Mutating a minibinder against a Bacteroidota sigma factor domain protein

The target was a Bacteroidota protein containing an RNA polymerase sigma factor 70 region 4 type 2 domain.

Target sequence: MTFFRRQTSEKSAYEGLYFRYKHDIFACITRKVENRDDVLDVMQEVCIHLWKSRDKIFSGNAEAIIFNTCKQEISKFYRRTNKKLYSEELFYDLEDSSAQEFKAVKKKEHQLVALEKSIELIIPPLRKTIFKMSKLQGIPHEQIATQLDMSKGAVENQIAKAMIFLKKYHSNC

Starting binder, a 65-residue minibinder with three helices: SSSKERYIRKLDRLIAIFKSDPKAQEVLKSLKKKVKNGEPPSPKQRKALIEVLSKLRIMKEVPNN

Predicted starting complex, target first:
């Protein structure tokens, strides 16, 4: 019990210190990190870091150490996020740099210009709007249906008809 | 790191592919700067990147004779 209470007393002293500064820590992180879930993740890492270095905090300038810890953990977060971005499927479609990279890039540029032109040719205007919301902006069909006061089935039908038009348009090239 | 460099090369390829789209150019160059600094894309930048990549995916779904 006595040994157990001494460890609990040290945790309580640390928790008091963290509670005193947690709003300042939150403000520091939110100036650099926009996403709320990411802010909470970085705060968690700051908490763990400060616990591990609590002896230095108790014997030194707590404020300076705490804000330096925030800076370090924000930097670590950015490095981790960049690694995660490399592994995300978003870039899977960008395979294969080759010796013919200039010709491949030029071909894709021409195809992209043609695609952008054909998207603007989708009629009627409602079908074009629904296509852009779904296929370009990634808005879920249910949300589109709600925003436009349509059934989900009607939204899906409009997207399907837009894709049929685009496939026919590019088949004649 | 090798992963960061690979990601930057993919961004440079996208910048070249989208050279006729000034809005996509601005987004991709801004993201490249953030990647070099080890910063994540903002939610707004992620939405814009999704649109850029979505055009490439649609391009694969249609014939390209």
């Amino acid at each position: 019990m006595t040994f157990f209470r001494r460890q609990t007393s040290e945790k309580s002293a640390y928790e008091g210190l963290y509670f005193r500064y947690k709003h300042d820590i939150f403000a520091c992180i939110t100036r650099k990190v926009e996403n709320r879930d990411d802010v909470l993740d970085v705060m968690q890492e700051v908490c763990i870091h400060l616990w591990k270095s609590r002896d230095k905090i108790f014997s030194g300038n707590a404020e300076a150490i705490i804000f330096n810890t925030c800076k370090q953990e924000i930097s670590k977060f950015y490095r981790r996020t960049n690694k995660k971005l490399y592994s995300e499927e978003l870039f899977y479609d960008l395979e294969d740099s080759s010796a013919q990279e200039f010709k491949a890039v030029k071909k894709k540029e021409h195809q992209l210009v043609a695609l952008e032109k054909s998207i603007e040719l989708i009629i009627p205007p409602l079908r074009k709007t629904i296509f852009k919301m779904s296929k370009l902006q990634g808005i879920p069909h249910e949300q589109i249906a709600t925003q436009l006061d349509m059934s989900k089935g009607a939204v899906e039908n409009q997207i399907a008809k837009a894709m049929i038009f685009l496939k026919k348009y590019h088949s004649n090239c | 790191s090798s992963s960061k460099e690979r990601y930057i090369r993919k961004l440079d390829r996208l910048i070249a592919i989208f050279k006729s789209d000034p809005k996509a150019q601005e987004v991709l160059k801004s993201l490249k700067k953030k990647v070099k600094n080890g910063e994540p894309p903002s939610p707004k930048q992620r939405k814009a990147l999704i649109e850029v990549l979505s055009k490439l995916r649609i391009m694969k779904e249609v014939p390209n004779n």

The site combined a partly looped stretch of the target, L85 to D96, with a helical face bearing L112, L115, F131 and M163 among charged residues such as E109, E116 and K135. All structures and binding effects described here were predicted from computer models, not measured. Each trial mutated the binder and was compared with the reference, the best design up to that point, initially the starting binder.

1. Y7L, I17E and K44E were together predicted to be tolerated, and the reference stayed. In helix 1, L7 kept the tyrosine's contacts with target Y86 and F91 but lost L85. E17 still lay against target V105 and K108, adding a salt bridge to the lysine, while position 44 made no lasting contact. The new bridge may have been offset by the loss of another, between binder K19 and target E109.

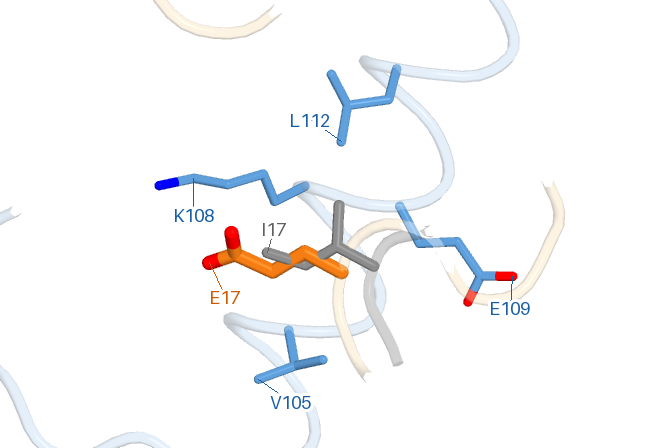
I17E near target V105, K108, E109 and L112, with the old side chain gray, the new one orange and target residues blue. Each close-up shows one of several predicted models, with close polar atoms joined by dashes; the text follows the consensus of the predictions, so the two can differ.

2. The combination of E39I, M59L and K60M was predicted to be damaging and was dropped. In helix 3, the shorter, branched L59 touched target Q111 and L112 but no longer K108. M60 lacked the charge for the lysine's salt bridge to target D93, and loop residue 39 lost a faint contact with target N82. Either helix 3 change could explain the decline.

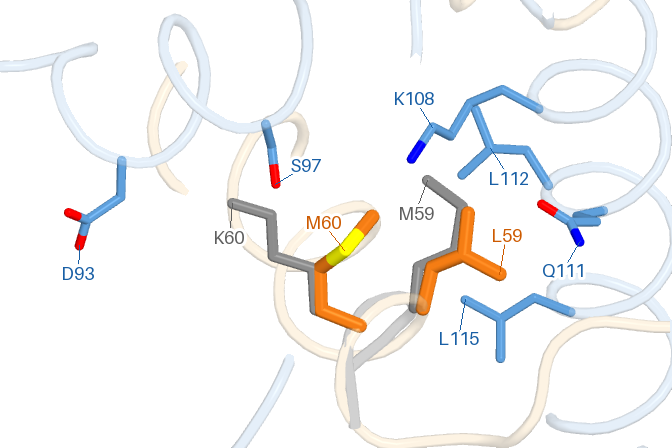
M59L and K60M with target D93, K108, Q111 and L112.

3. K4E, D21Y and E61L were predicted to be severely damaging and were discarded. The variant could not be placed reliably on the target, so its contacts were unknown. In the reference, binder K4 touched target Y86, D21 sat near the like-charged target E116, and E61 paired with target K135 beside M163. Leucine cannot form that salt bridge, a possible but unproven cause.

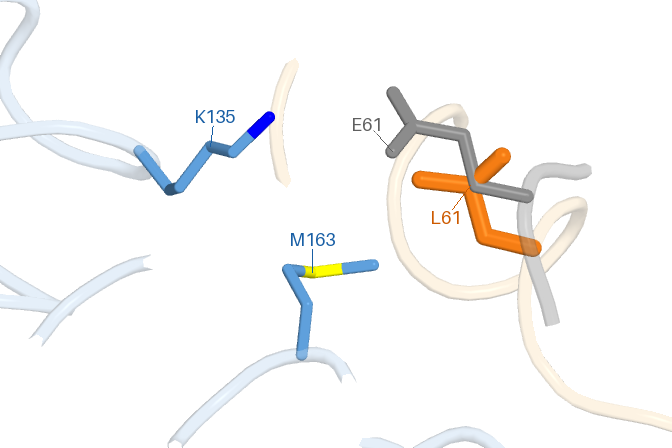
E61L near target K135 and M163, with the variant overlaid on the earlier design's pose.

4. S54G with P63F was predicted to be advantageous, and both mutations entered the reference. In helix 3, glycine gave up the serine's hydrogen bond to the backbone of target K135. F63 kept the proline's contact with target H170 and exchanged K167 and S171 for Q111. The binder repositioned, with its E61 bridging to target K167 and its N65 hydrogen-bonding to target Q111. Extra room at 54 and a broad ring at 63 may both have helped.

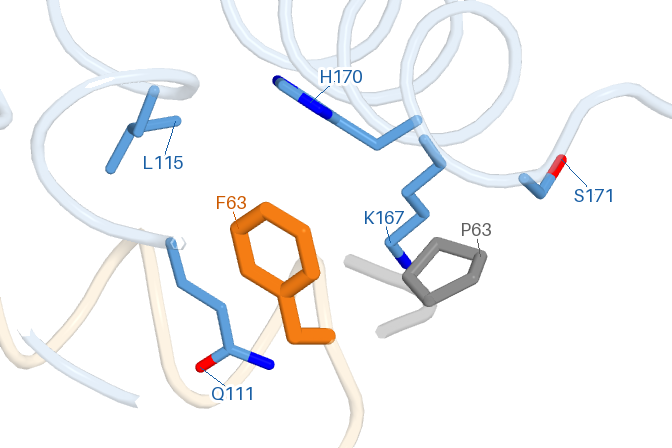
P63F among target Q111, L115, K167, H170 and S171.

5. Next came N37D, R46L and I58L, predicted to be damaging and not retained. In helix 3, L58 still met target L115 and F131 but moved from K135 and L136 toward I119 and M163. L46 settled against target L85, which the arginine had only grazed, and position 37 stayed off the interface. Binder E61 switched from target K167 to K135. Isoleucine's branching may have fitted this hydrophobic patch better, though that change was not isolated.

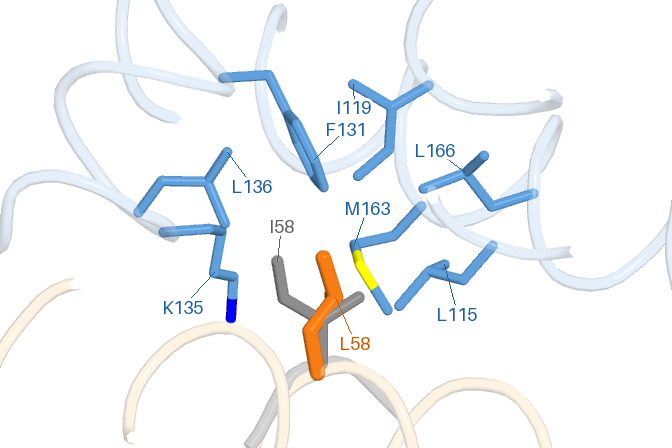
I58L with target L115, I119, F131, K135, L136 and M163.

6. L53F and F63R were predicted to be tolerated, leaving the reference in place. In helix 3, F53 contacted target E89 where leucine had met L90. R63 only brushed target Q111 and lost the ring's contact with H170. Binder I50 reached target Q137, perhaps compensating, so a ring at 63 was not indispensable in this combination.

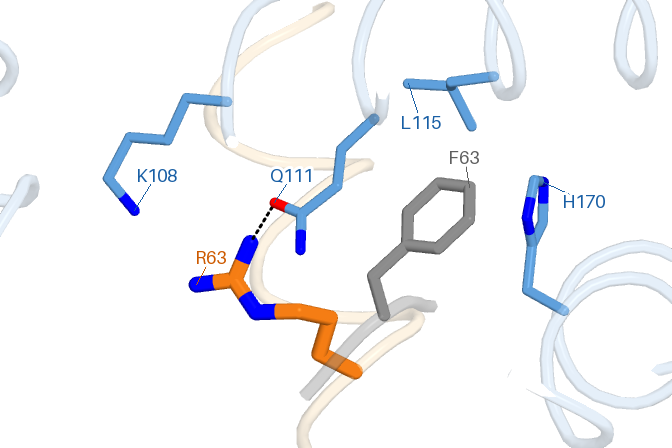
F63R beside target Q111, L115 and H170.

7. The pair F18R and L56S was predicted to be damaging and was set aside. Position 18, in helix 1, touched target L112 before and after, but a charged arginine is generally a poorer partner for leucine than phenylalanine is. Neither residue at 56 held a target contact, so any cost of serine may have arisen within the binder, for example through a less stable helix 3.

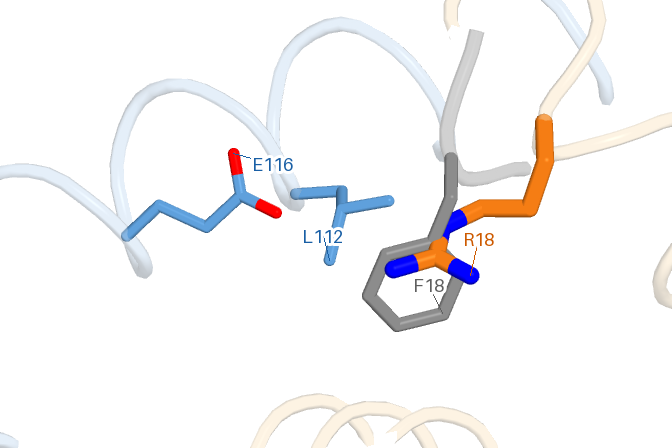
F18R next to target L112 and E116.

8. R13L, I17E and K60R were predicted to be damaging, so the reference stood. In helix 1, L13 lost the arginine's contacts with target L94 and V105. E17 again bridged to target K108 but left V105, R60 only skimmed target D93, and the binder moved on the site. Since I17E had been tolerated in trial 1, losing the long R13 side chain was a plausible cause, although the reference had also changed since then.

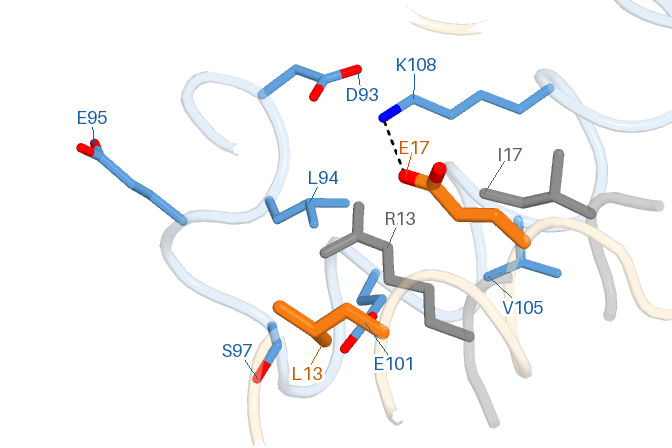
I17E and R13L with target L94, E95, V105 and K108.

9. For K19R, S42T and P43D, the prediction was that they were tolerated, and none was carried forward. Loop residue R19 kept the lysine's positive charge but touched target E109 more lightly. Position 42 remained away from the target, and D43 lost the proline's marginal contact with target E34. Such peripheral changes were consistent with a neutral result.

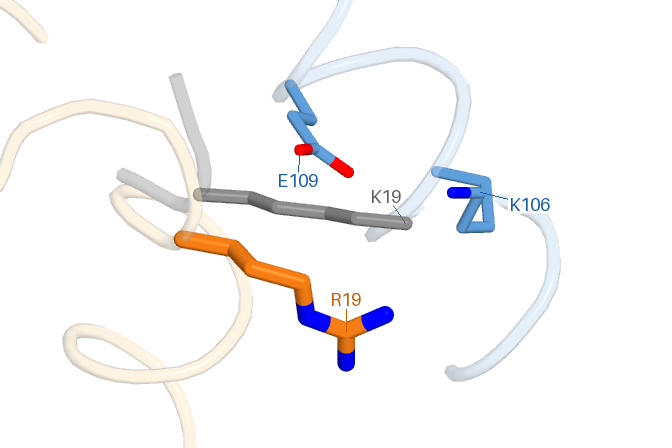
K19R near target K106 and E109.

10. E39P, S42N and G54V were predicted to be damaging and were not kept. Loop positions 39 and 42 had no stable target contact in either design. V54 pressed against target L136, which glycine had only grazed, and the binder shifted, separating its K55 from target L112 and breaking the bridge from its E61 to target K167. Valine may have pushed helix 3 out of position, though proline could also have altered the loop.

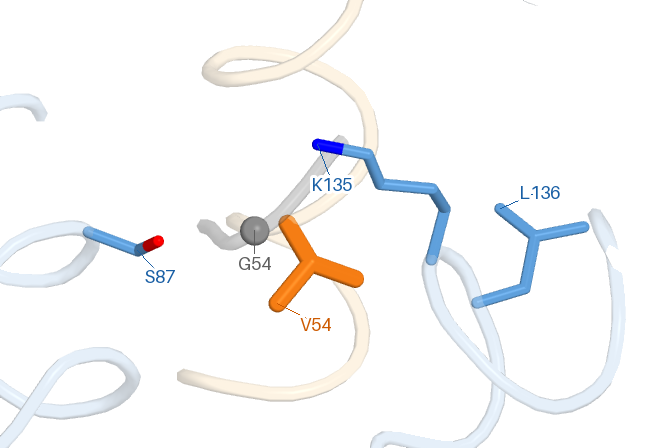
G54V with target S87, K135 and L136, the old binder overlaid on the new pose.

11. K19R, S20K and L53K were predicted to be advantageous, and all joined the reference. In the loop, R19 formed a salt bridge with target E109 despite the nearby positive K106, while K20 traded the serine's hydrogen bond to E109 for contact with target V113. In helix 3, K53 kept the leucine's contact with target L90 and added E89, a suitable neighbor for a long, positive side chain. K19R had brought no gain in trial 9, which pointed toward the new lysines without proving their role.

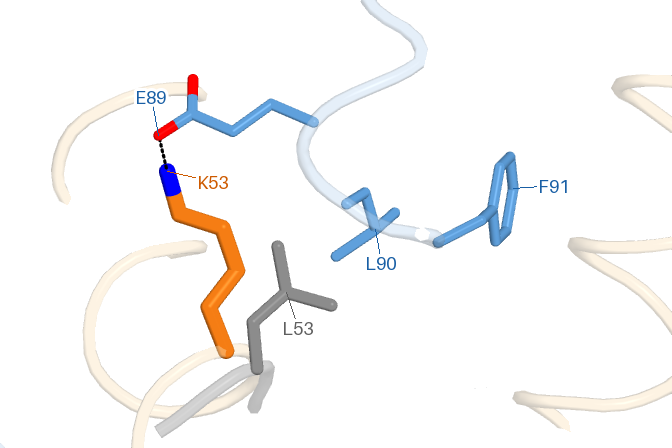
L53K alongside target E89, L90 and F91.

12. Together, K10A, V35M and E61A were predicted to be severely damaging, and they were dropped. A61 lost the glutamate's salt bridge to target K167 and most of its contact with M163. The binder moved, with A10 in helix 1 meeting target L94 and E95 instead of F91, while M35 in helix 2 added target F91 to Y86. As in trial 3, a large predicted loss accompanied removal of the acid at 61, suggesting that its charge mattered.

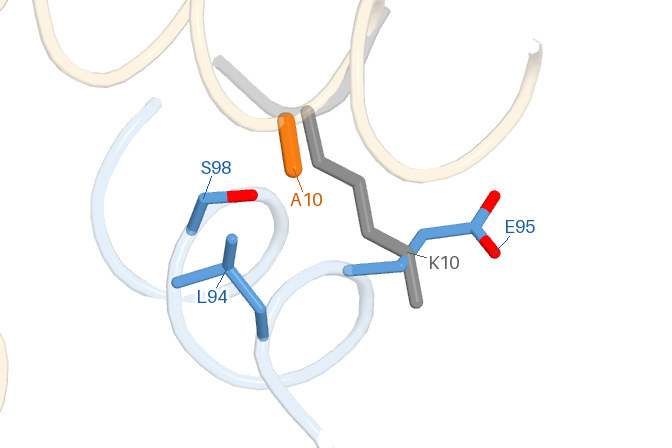
K10A with target L94, E95 and S98, the old binder overlaid on the new pose.

13. L11T, G54Q and F63L were predicted to be heavily damaging and went no further. In helix 1, T11 hydrogen-bonded to target Y86, replacing the leucine's hydrophobic contact with F91. L63 retained the ring's partners, target Q111 and H170. Q54 lay more fully against target K135 and L136, while binder K55 lost contact with target E116. Crowding at 54 would fit trial 10, but the lost F91 contact offered another explanation.

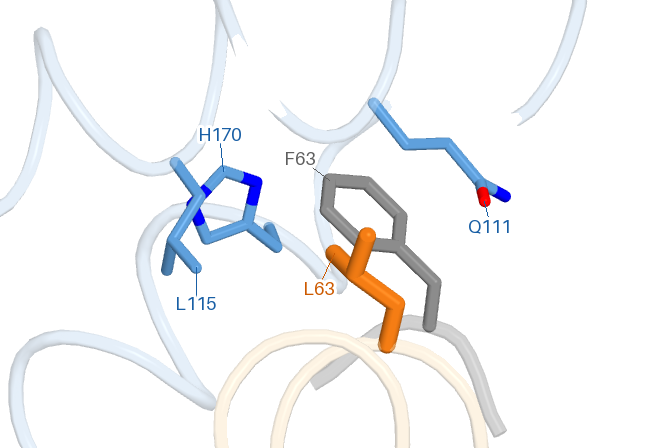
F63L near target Q111, L115 and H170.

14. S3R with P40G was predicted to be tolerated, and the reference was unchanged. At the start of helix 1, R3 reached target Y86 and formed a salt bridge with E34, where serine had made no lasting contact. Loop residue G40 came only faintly against target L85. The added bridge brought no net predicted gain, perhaps because exposed charges are already well satisfied by water.

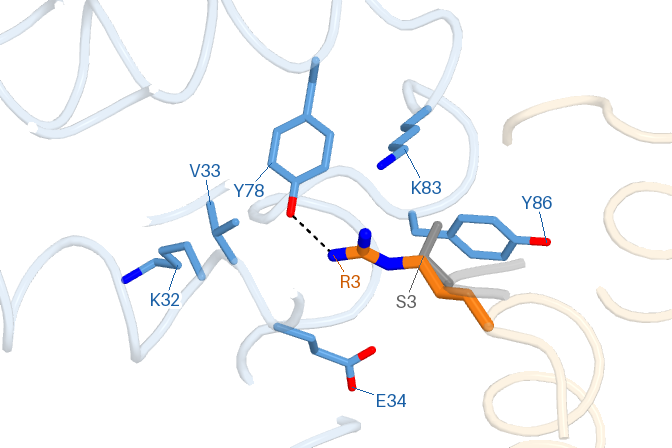
S3R with target K32, E34, Y78 and Y86.

15. The mutations S2P, Q25V and P41L were predicted to be tolerated but were not adopted. Positions 2 and 25, in helices 1 and 2, stayed clear of the target. Loop residue L41 just brushed target Y78 and N82, where proline had held no contact. These positions appeared to contribute little to the interface.

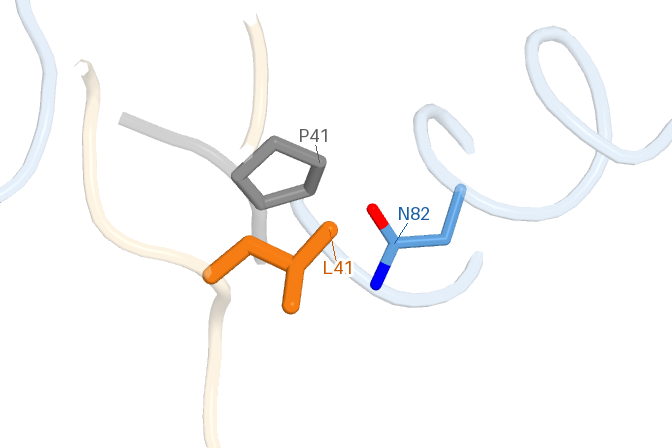
P41L beside target N82.

16. K4S, I17L and N65S were predicted to be damaging and were left out. The terminal S65 lost the asparagine's hydrogen bond to target Q111. In helix 1, L17 kept target V105 and K108 and added E109, position 4 remained out of contact, and binder L14 lost target L90. The missing hydrogen bond may have contributed, but it was also lost in the tolerated trial 6, so the contacts did not settle the cause.

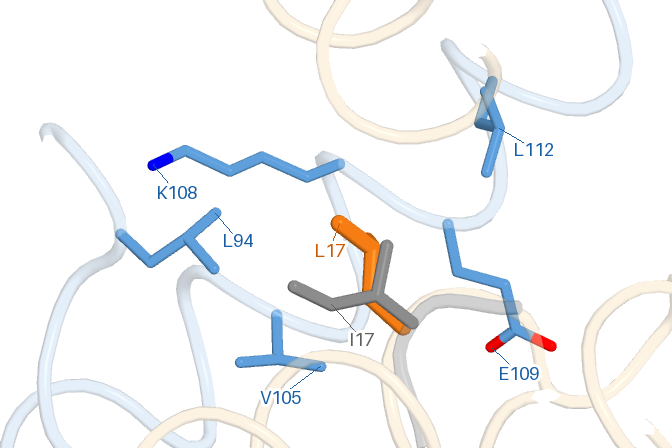
I17L among target V105, K108, E109 and L112.

17. Y7R, D21N and F63W were predicted to be advantageous and became part of the reference. Loop residue N21 hydrogen-bonded to target E116, replacing an aspartate that had faced a like charge. The larger W63 ring kept target Q111 and H170 and extended to L115. In helix 1, R7 retained target F91 but lost Y86, while binder E61 switched from target K167 to K135. Relieved repulsion and greater hydrophobic coverage were both plausible sources of the gain.

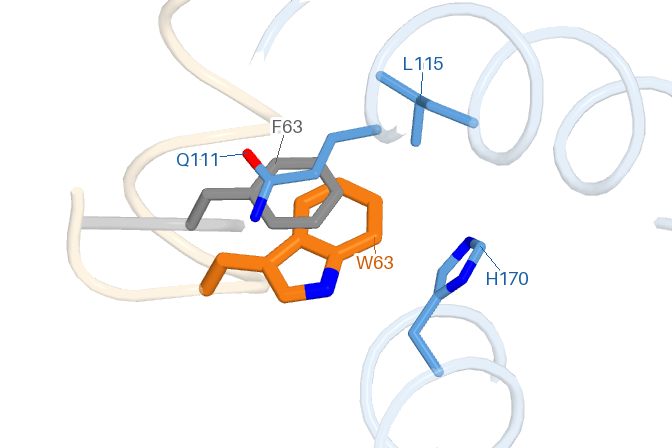
F63W with target Q111, L115 and H170.

18. R46H, I50L and L56M, all in helix 3, were predicted to be tolerated, and the reference was retained. H46 exchanged the arginine's salt bridge to target E34 for contact with L90, and L50 turned from target Q137 to L90 as well. Position 56 only grazed the target, at L94 before and K108 after. The new contacts may have roughly balanced those lost.

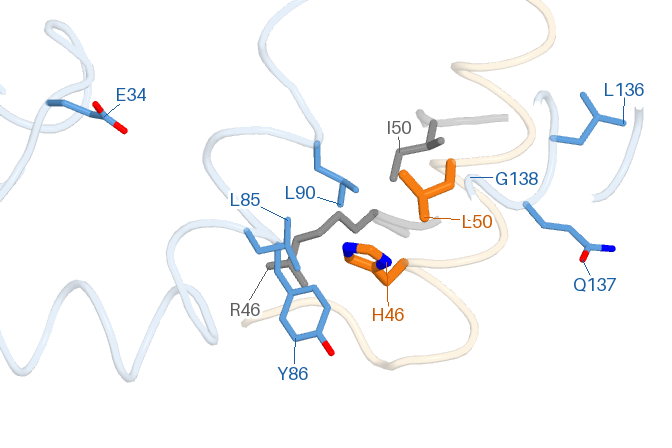
I50L and R46H with target E34, L90 and Q137.

The best design overall came from trial 17 and carried Y7R, K19R, S20K, D21N, L53K, S54G and P63W relative to the start. It was predicted to bind far better than the starting binder, with a confidently modelled interface.

Final sequence: SSSKERRIRKLDRLIAIFRKNPKAQEVLKSLKKKVKNGEPPSPKQRKALIEVKGKLRIMKEVWNN

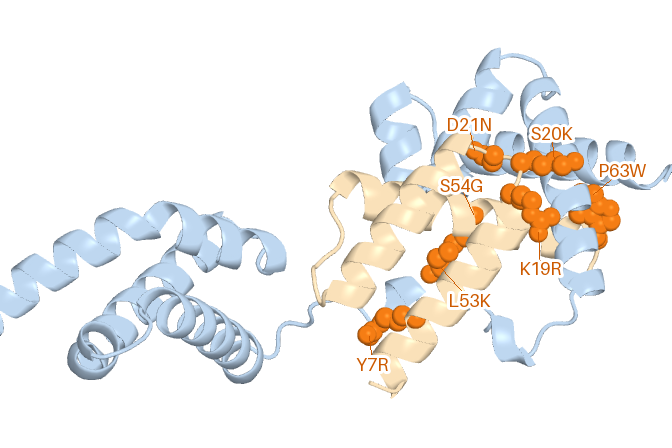
The whole final complex, with the target pale blue, the binder pale orange and side chains that differ from the start as orange spheres.

Because mutations were always combined, preferences at single positions remained inferences. The predictions favored a hydrophobic center, with binder F18 and M59 against target L112, I58 against L115 and F131, and a large aromatic residue at 63 spanning Q111, L115 and H170. Along the target's looped stretch, they favored hydrophobic residues at binder 11 and 14 for F91 and L94, and a long arginine at 13, which finally paired with target E95. They also favored lysine at 53, which in the final model hydrogen-bonded to the backbone of target E89, L90 and Y92.

Around this center, the predictions favored complementary polar groups: an acid at binder 61 for target K135 or K167, positive residues at 19 and 55 for target E109 and E116, lysine at 20 beside target V113, and a neutral hydrogen-bond donor at 21 in place of an acid facing E116. They argued against bulky side chains at 54, removing the charge at 61, and making 11 or 18 polar. Extra contacts at the rim did not by themselves improve predicted binding.